The binder, a nanobody, covers a surface of strands, loops and helices on the GIY-YIG domain-containing protein from Bacillaceae, where aromatic and aliphatic side chains lie among small polar ones. All structures and binding outcomes here come from computation, not measurement.

Target sequence: MTFITLDQLIEQDALVIPQADAVLSSTEIKEGARFNSRGGVYTFYNRYLEPLYIGISVNVGKRVMEHFDTPKGNKDLCQYIKREPVYVSVFYEDRKTYQDIYESYLIQTMNPRFNVDKTGRKKV

Starting nanobody: QLQLVESGGGLVQAGGSLRLSCTASGSIFMAGWFRQGPGKEREFVAYISSSGSEIYYADSVKGRFTISRDNAKNTLYLQMNSLKSEDTAVYYCAAVSSEYGYLVVWGKGTRVTVSS

In silico complex, binder last:
Amino acid sequence: MTFITLDQLIEQDALVIPQADAVLSSTEIKEGARFNSRGGVYTFYNRYLEPLYIGISVNVGKRVMEHFDTPKGNKDLCQYIKREPVYVSVFYEDRKTYQDIYESYLIQTMNPRFNVDKTGRKKV
Amino acid sequence: QLQLVESGGGLVQAGGSLRLSCTASGSIFMAGWFRQGPGKEREFVAYISSSGSEIYYADSVKGRFTISRDNAKNTLYLQMNSLKSEDTAVYYCAAVSSEYGYLVVWGKGTRVTVSS
Repeated sequence: MTFITLDQLIEQDALVIPQADAVLSSTEIKEGARFNSRGGVYTFYNRYLEPLYIGISVNVGKRVMEHFDTPKGNKDLCQYIKREPVYVSVFYEDRKTYQDIYESYLIQTMNPRFNVDKTGRKKV
Repeated sequence: QLQLVESGGGLVQAGGSLRLSCTASGSIFMAGWFRQGPGKEREFVAYISSSGSEIYYADSVKGRFTISRDNAKNTLYLQMNSLKSEDTAVYYCAAVSSEYGYLVVWGKGTRVTVSS
């Protein structure tokens, strides 16, 4: 198996991240707005444009709501949402392998606050 | 490759006003203004949502600065009134790109100097 790093893909212009399909604020979500029940990649931001969390799901509509409703997905994100407005962008992608590639790239590139365990920063 | 270009900076006397503009080369989602004063870290100034319906300001500028946007022109504005010497800084716009989805893009900045 040959491994290509994410940085090598970017340098070669081989990886194109899809345009966001939808963006909702925490205010809009609390007022009833929802993302579609499709697979995809989602990113949480705060009002300072800092990325907070990146994730993937076979059902983004359900998964985003779980982050609002319960600490099970990420305790720190759930507590943050209670204190501050947040903004969520989504692009839909039903192919799991592509979701994994996009998530890995975005976490490595953006270093979101609450994805520390997925950044791969610690070396042995 | 989204690009952001700020303009409108300059020298102004305390109590005066300036209007900054930030023109994007493509569509942008949420956006904001930030600034870095001499010997200071970059700090948040103002935020505006994609639609313009949600706006937040740093306490130090609230009531004096107004952020706005014109999505048809891909342009972000900062109206700065009642300027003080402590507003002296390089001002940066930043935005989340609607193309390539998730990178925050920064402008190169425009200098504002407020003299006594």

Each step mutates the running best, which at first is the starting nanobody. Residues are numbered sequentially along each chain, not by an antibody scheme.

Step 1. Is predicted binding to the target diminished in the Tyr102Arg variant?

Result: Yes, it is diminished. Binder Tyr102 lies against target Ile17, Ala20, Ser89, Phe91 and Met110, and its backbone hydrogen-bonds to target Tyr45. With arginine, no reliable complex is predicted. A flexible, charged side chain probably suits these largely nonpolar surroundings poorly, and tyrosine stays.

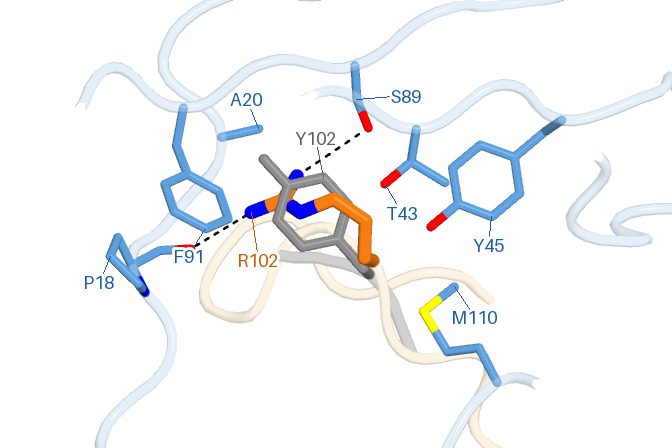
Tyr102Arg, with the old side chain gray, the new one orange and target residues including Tyr45, Phe91 and Met110 blue. Each close-up shows one of several predicted models, with close polar atoms joined by dashes; a bond that most other predictions lack is treated as absent in the text.

Step 2. What is the expected binding outcome of Tyr56His?

Result: Probably diminished binding. Binder Tyr56 rests on the target's loop residues Arg47 and Pro85, while the histidine variant cannot be placed with confidence. The smaller, more polar ring may cover them less well, and the mutation is dropped.

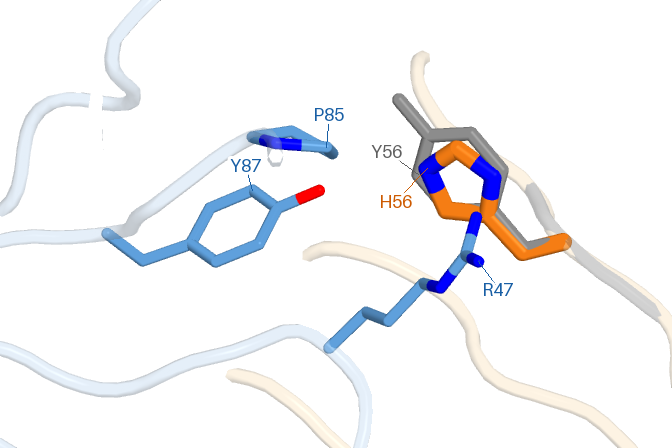
Tyr56His, overlaid on the earlier design's pose, beside target Arg47, Pro85 and Tyr87.

Step 3. Could Phe29Gly boost the binder's predicted affinity?

Result: No, it likely reduces binding. Binder Phe29 covers target Ala20 and Val23, and with glycine the binding mode becomes uncertain. Removing the side chain presumably uncovers this nonpolar patch and may loosen the binder's loop. Phenylalanine stays.

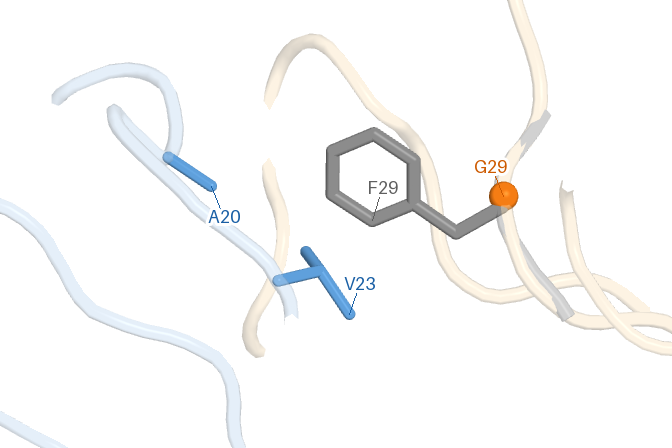
Phe29Gly beside target Ala20 and Val23.

Step 4. Does Gly101Tyr diminish modelled binding?

Result: Yes, it does. Binder Gly101 has no consistent target contact, and the variant yields no dependable complex. The loop may need glycine's small size or backbone freedom, so the added ring could be hard to accommodate. The running best stands.

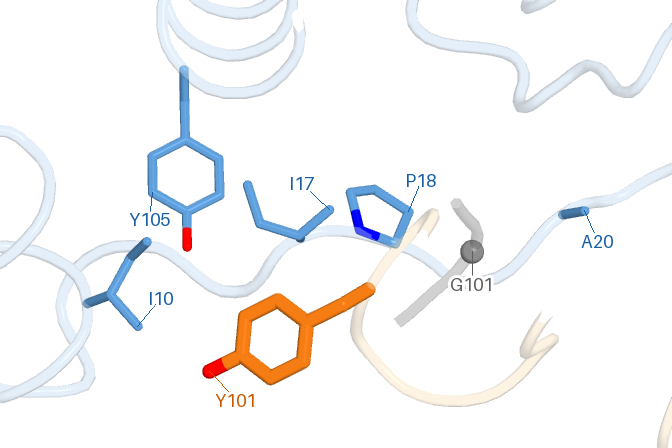
Gly101Tyr near target Ile17, Pro18, Ala20 and Tyr105.

Step 5. What is Tyr56Gln expected to do to binding?

Result: Probably diminish it. The ring lying on target Arg47 and Pro85 is gone, and the binder's placement is again unresolved. Together with the histidine result, this suggests that a broad aromatic face suits the spot. Tyrosine stays.

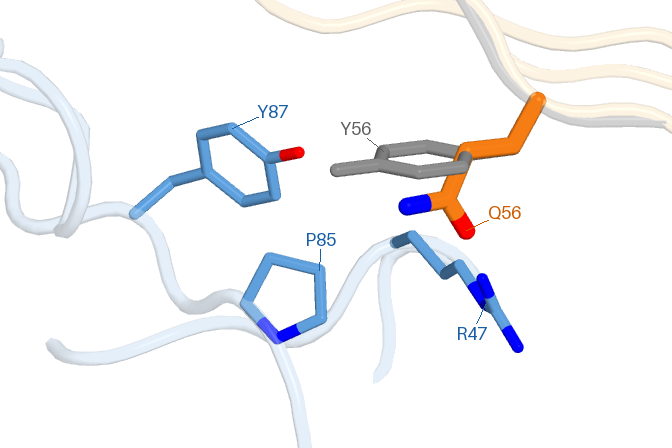
Tyr56Gln, overlaid on the earlier design's pose, with target Arg47, Pro85 and Tyr87.

Step 6. Could Phe29Ile, Ser98Gln and Tyr102Phe together boost predicted affinity?

Result: Yes, they likely boost it greatly, and all three enter the running best. Binder Ile29 keeps target Val23 but gives up Ala20. Binder Gln98 forms a backbone-to-backbone hydrogen bond with that alanine, which serine only grazed.

Binder Phe102 keeps the backbone bond to target Tyr45 and the contacts with Ser89 and Phe91, trading Ile17, Ala20 and Met110 for Val90 and Leu106. Binder Leu103 now meets target Met110. Losing the hydroxyl may let the ring settle differently, but no single mutation can take the credit.

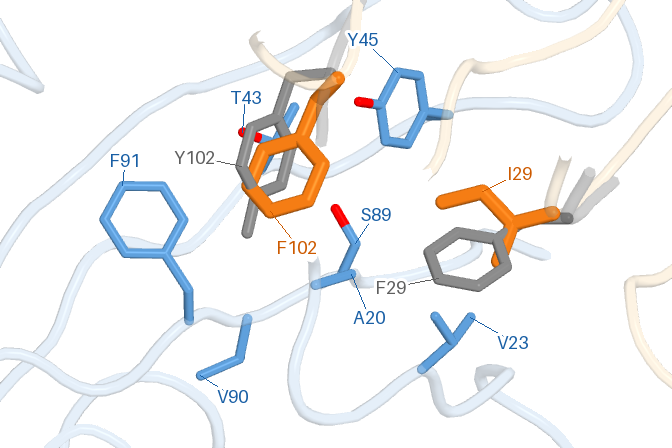
Tyr102Phe and Phe29Ile with target Ala20, Val23, Tyr45, Ser89 and Phe91.

Step 7. Is predicted binding diminished by Ala31Thr, Glu99Arg and Phe102Leu together?

Result: Yes, greatly, and all three are dropped. Binder Ala31 only brushes target Leu49, and binder Glu99 skims target Ile17 to Gln19, whereas binder Phe102 sits against the target's strands. The variant has no trustworthy placement, and the cause cannot be assigned to one mutation.

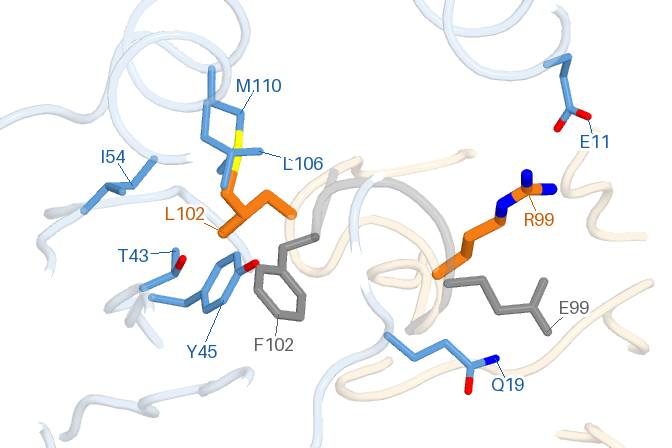
Phe102Leu and Glu99Arg with target Gln19, Tyr45, Leu106 and Met110.

Step 8. What is the expected binding outcome of Phe102His?

Result: Probably improved binding, making this the running best. Binder His102 leaves target Leu106, keeps Ser89, Val90 and Phe91, and adds Val41, Tyr42 and Thr43. Its backbone bond to target Tyr45 persists, and new hydrogen bonds reach target Thr43 and both the side chain and backbone of Ser89. Histidine seems to pack as a ring while satisfying polar groups that phenylalanine cannot.

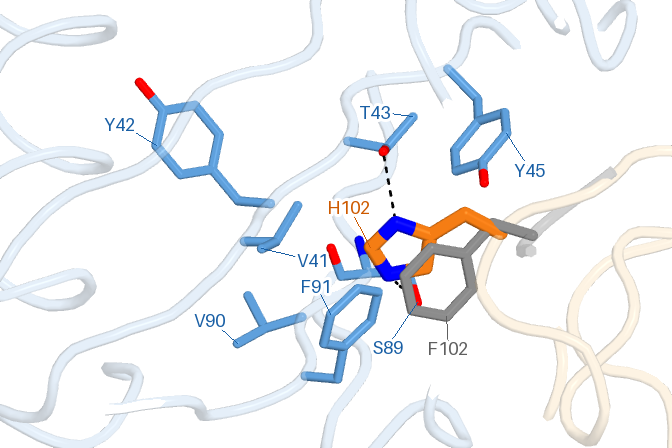
Phe102His among target Val41, Tyr42, Thr43, Ser89 and Phe91.

Step 9. Could Tyr47Gln, Glu99His and His102Val together strengthen modelled binding?

Result: No, they likely weaken it greatly, and none is kept. Binder Val102 touches target Thr43, Tyr45, Leu106 and Met110 but loses the hydrogen bonds to Thr43 and Ser89. Binder Gln47 gains a hydrogen bond to target Tyr87 while leaving Arg47 and Leu49, and binder position 99 stays peripheral.

Elsewhere, binder Met30 parts from target Leu49, and binder Glu54 and Gly101 lose their hydrogen bonds to target Tyr87 and Pro18, respectively. Any of these losses could contribute.

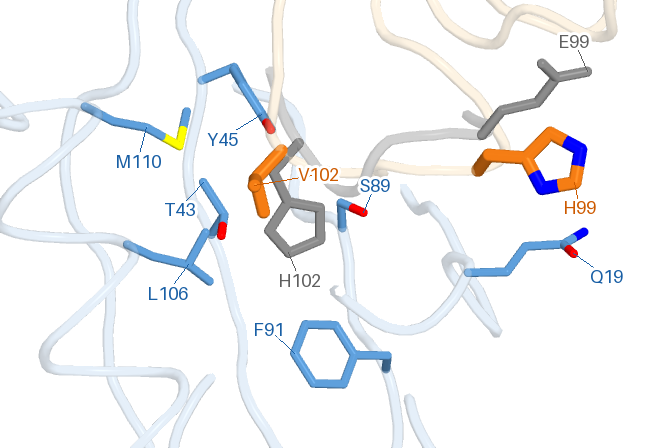
His102Val and Glu99His with target Gln19, Thr43, Tyr45 and Ser89.

Step 10. Is computed binding diminished in the Val104Ala variant?

Result: Yes, sharply. In the running best, binder Val104 leans on target Tyr45, and with alanine no convincing complex emerges. A lone methyl group is probably too short to reach the ring or support the loop. Valine stays.

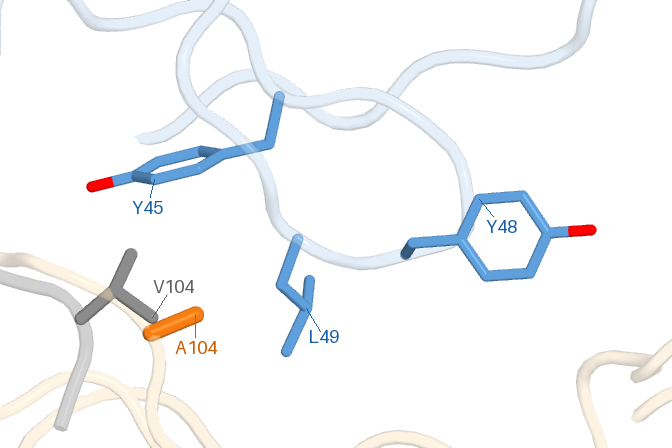
Val104Ala beside target Tyr45, Tyr48 and Leu49.

Step 11. What binding outcome is expected from His102Leu?

Result: Probably diminished binding, so histidine stays. Leucine occupies much the same site, against target Val41, Thr43, Ser89, Phe91 and Leu106, and retains the backbone bond to Tyr45. Its side chain cannot hydrogen-bond to target Thr43 or Ser89, which suggests that nonpolar packing does not fully replace those bonds.

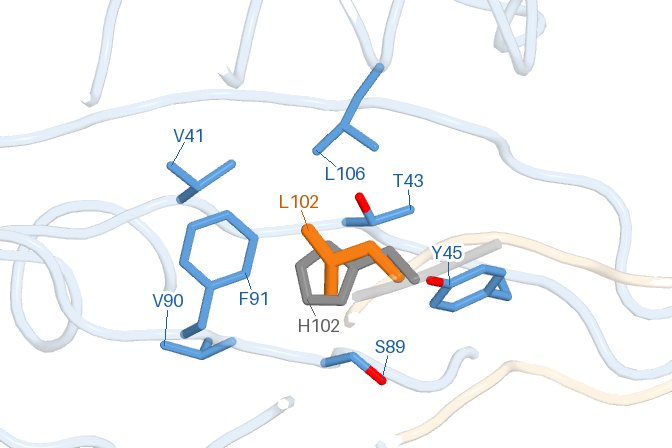
His102Leu among target Val41, Thr43, Ser89, Phe91 and Leu106.

Step 12. Could Tyr47Phe boost predicted affinity?

Result: Yes, it likely boosts binding, and it joins the running best. Both rings rest on target Arg47, Leu49 and Tyr87, so the contacts do not explain the gain. One possibility is that tyrosine's hydroxyl is partly buried without a good partner.

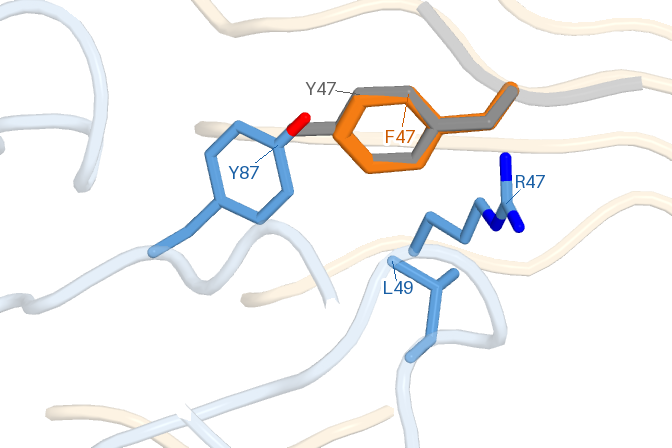
Tyr47Phe beside target Arg47, Leu49 and Tyr87.

Step 13. Does Glu54Ile diminish predicted binding?

Result: Yes, greatly. Binder Glu54 hydrogen-bonds to target Ser25 and Tyr87 and lies against that tyrosine. Isoleucine's side chain cannot accept bonds from these hydroxyls, which may be why the variant finds no well-defined position. Glutamate stays.

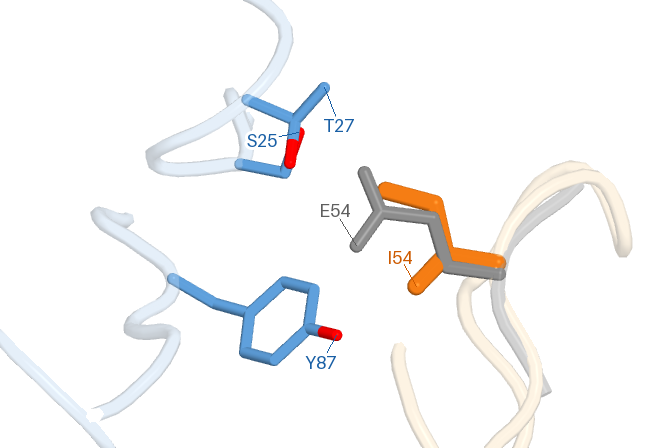
Glu54Ile beside target Ser25, Thr27 and Tyr87.

Step 14. What is the expected outcome of combining Ile29Val, Gln98Tyr and His102Leu?

Result: Probably diminished binding, so the running best stands. Binder Val29 still meets target Val23, and binder Tyr98 keeps the backbone bond with target Ala20 while adding packing there. Binder Leu102 again lacks the hydrogen bonds to target Thr43 and Ser89. Given step 11, that could account for the decline, though the other two mutations' effects are unknown.

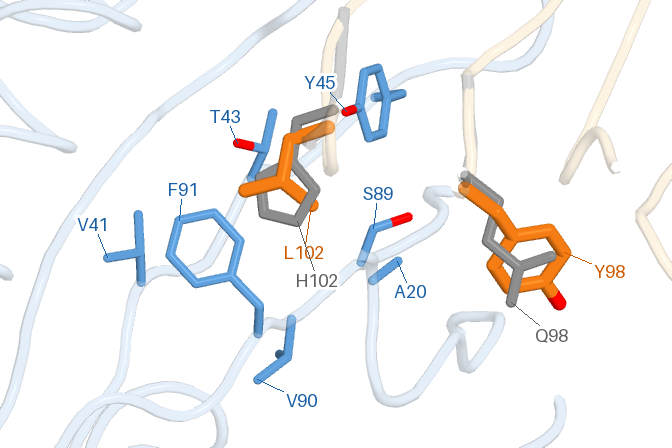
His102Leu and Gln98Tyr with target Ala20, Thr43, Ser89 and Phe91.

Step 15. Could Glu54Leu strengthen modelled binding?

Result: No, it likely weakens it greatly and is dropped. Like isoleucine, leucine removes the carboxylate that pairs with target Ser25 and Tyr87, and it leaves the complex uncertain. Two differently branched nonpolar residues fare alike, pointing to lost polar bonds more than to shape.

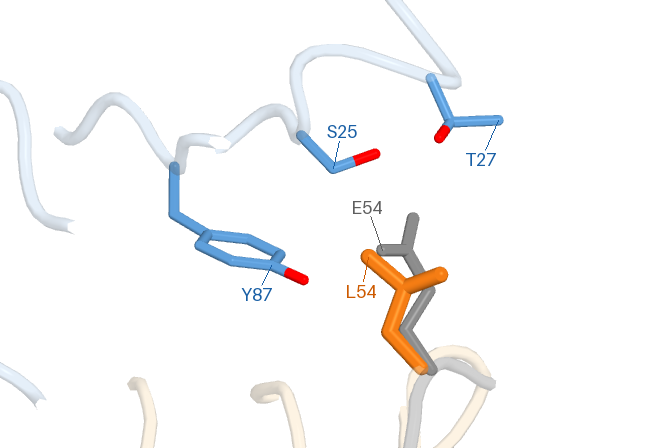
Glu54Leu, overlaid on the earlier design's pose, near target Ser25, Thr27 and Tyr87.

Step 16. Is predicted binding diminished in the Phe47Ser variant?

Result: No, it is about the same, and the running best keeps phenylalanine. Serine exchanges the ring's packing on target Arg47, Leu49 and Tyr87 for a hydrogen bond to that arginine's backbone. Binder Ser49 gains contact with target Tyr87, while binder Glu54 loses its bond to that tyrosine and binder Met30 leaves target Leu49. The gains and losses appear to balance.

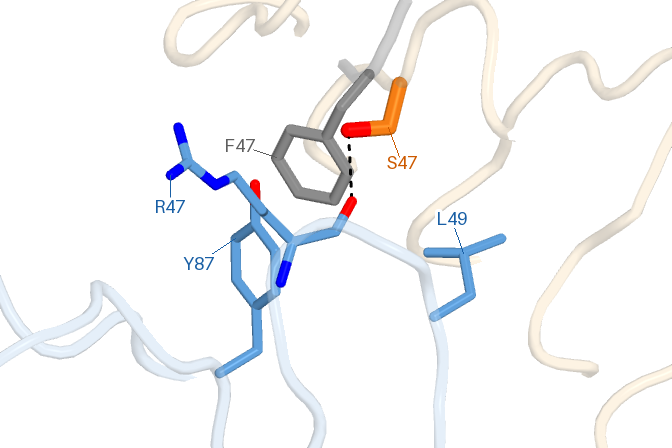
Phe47Ser beside target Arg47, Leu49 and Tyr87.

Step 17. What is Met30Phe expected to do to binding?

Result: Probably leave it unchanged, so methionine stays. Both side chains touch target Tyr45 and Tyr87, but phenylalanine swaps Leu49 for Val23 and Val88. One set of nonpolar contacts seems about as useful as the other.

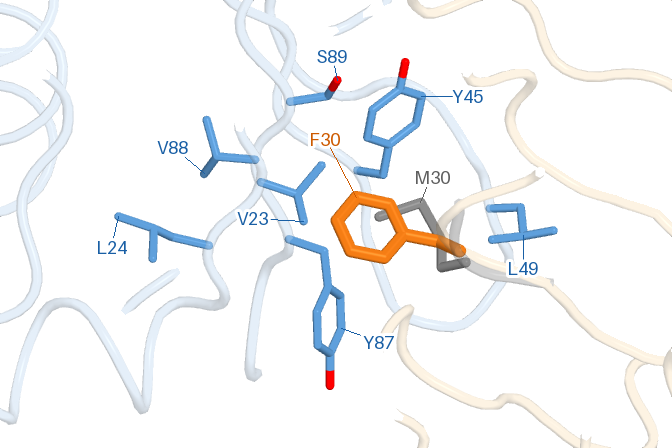
Met30Phe among target Val23, Tyr45, Leu49, Tyr87 and Val88.

Step 18. Could Ala95Leu boost predicted affinity?

Result: No, binding likely stays level, and alanine is kept. Either residue makes only glancing contact with target Leu49. Binder Gln98 gains packing and a further hydrogen bond with target Ala20, perhaps offset by the loss of binder Gly101's backbone bond to target Pro18.

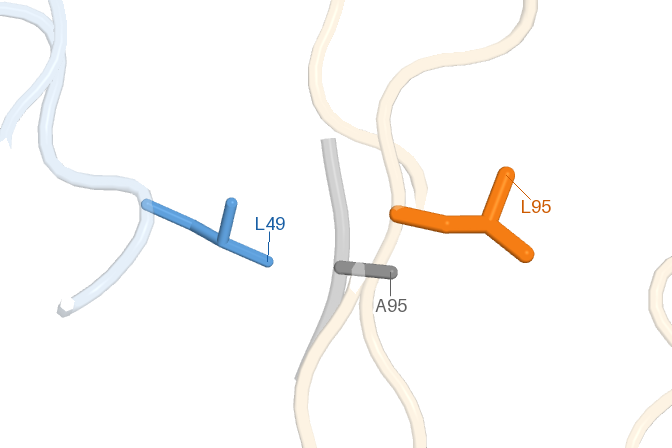
Ala95Leu near target Leu49.

The overall best design comes from step 12. It carries Phe29Ile, Tyr47Phe, Ser98Gln and Tyr102His, has a confidently modelled interface, and is predicted to bind far better than the start.

Final sequence: QLQLVESGGGLVQAGGSLRLSCTASGSIIMAGWFRQGPGKEREFVAFISSSGSEIYYADSVKGRFTISRDNAKNTLYLQMNSLKSEDTAVYYCAAVSQEYGHLVVWGKGTRVTVSS

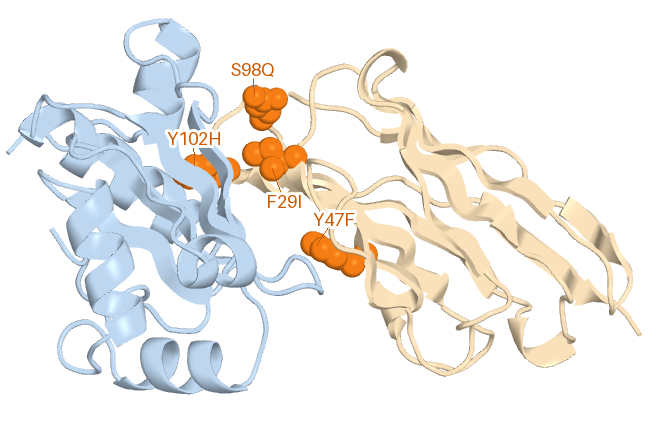
The whole final complex, with the target pale blue, the binder pale orange and side chains that differ from the start as orange spheres.

The predictions favor a binder that sets well-placed hydrogen bonds within a broad area of packing. At binder position 102, histidine does better than phenylalanine or leucine, apparently because it both fits against the strands and bonds to target Thr43 and Ser89. Binder position 54 favors glutamate, facing target Ser25 and Tyr87. Around these, the favored packing puts binder Tyr56 on target Arg47 and Pro85, binder Val104 on target Tyr45, and a nonpolar side chain at binder position 29 on target Val23. Binder Gln98 and Gly101 add backbone bonds to target Ala20 and Pro18.

There is more freedom at binder position 47, where phenylalanine beats tyrosine but serine does about as well as phenylalanine. Binder position 30 likewise accepts methionine or phenylalanine, and 95 accepts alanine or leucine. The predictions argue against giving the binder arginine or an aliphatic residue at 102, isoleucine or leucine at 54, histidine or glutamine at 56, glycine at 29, alanine at 104, or a bulky tyrosine at 101.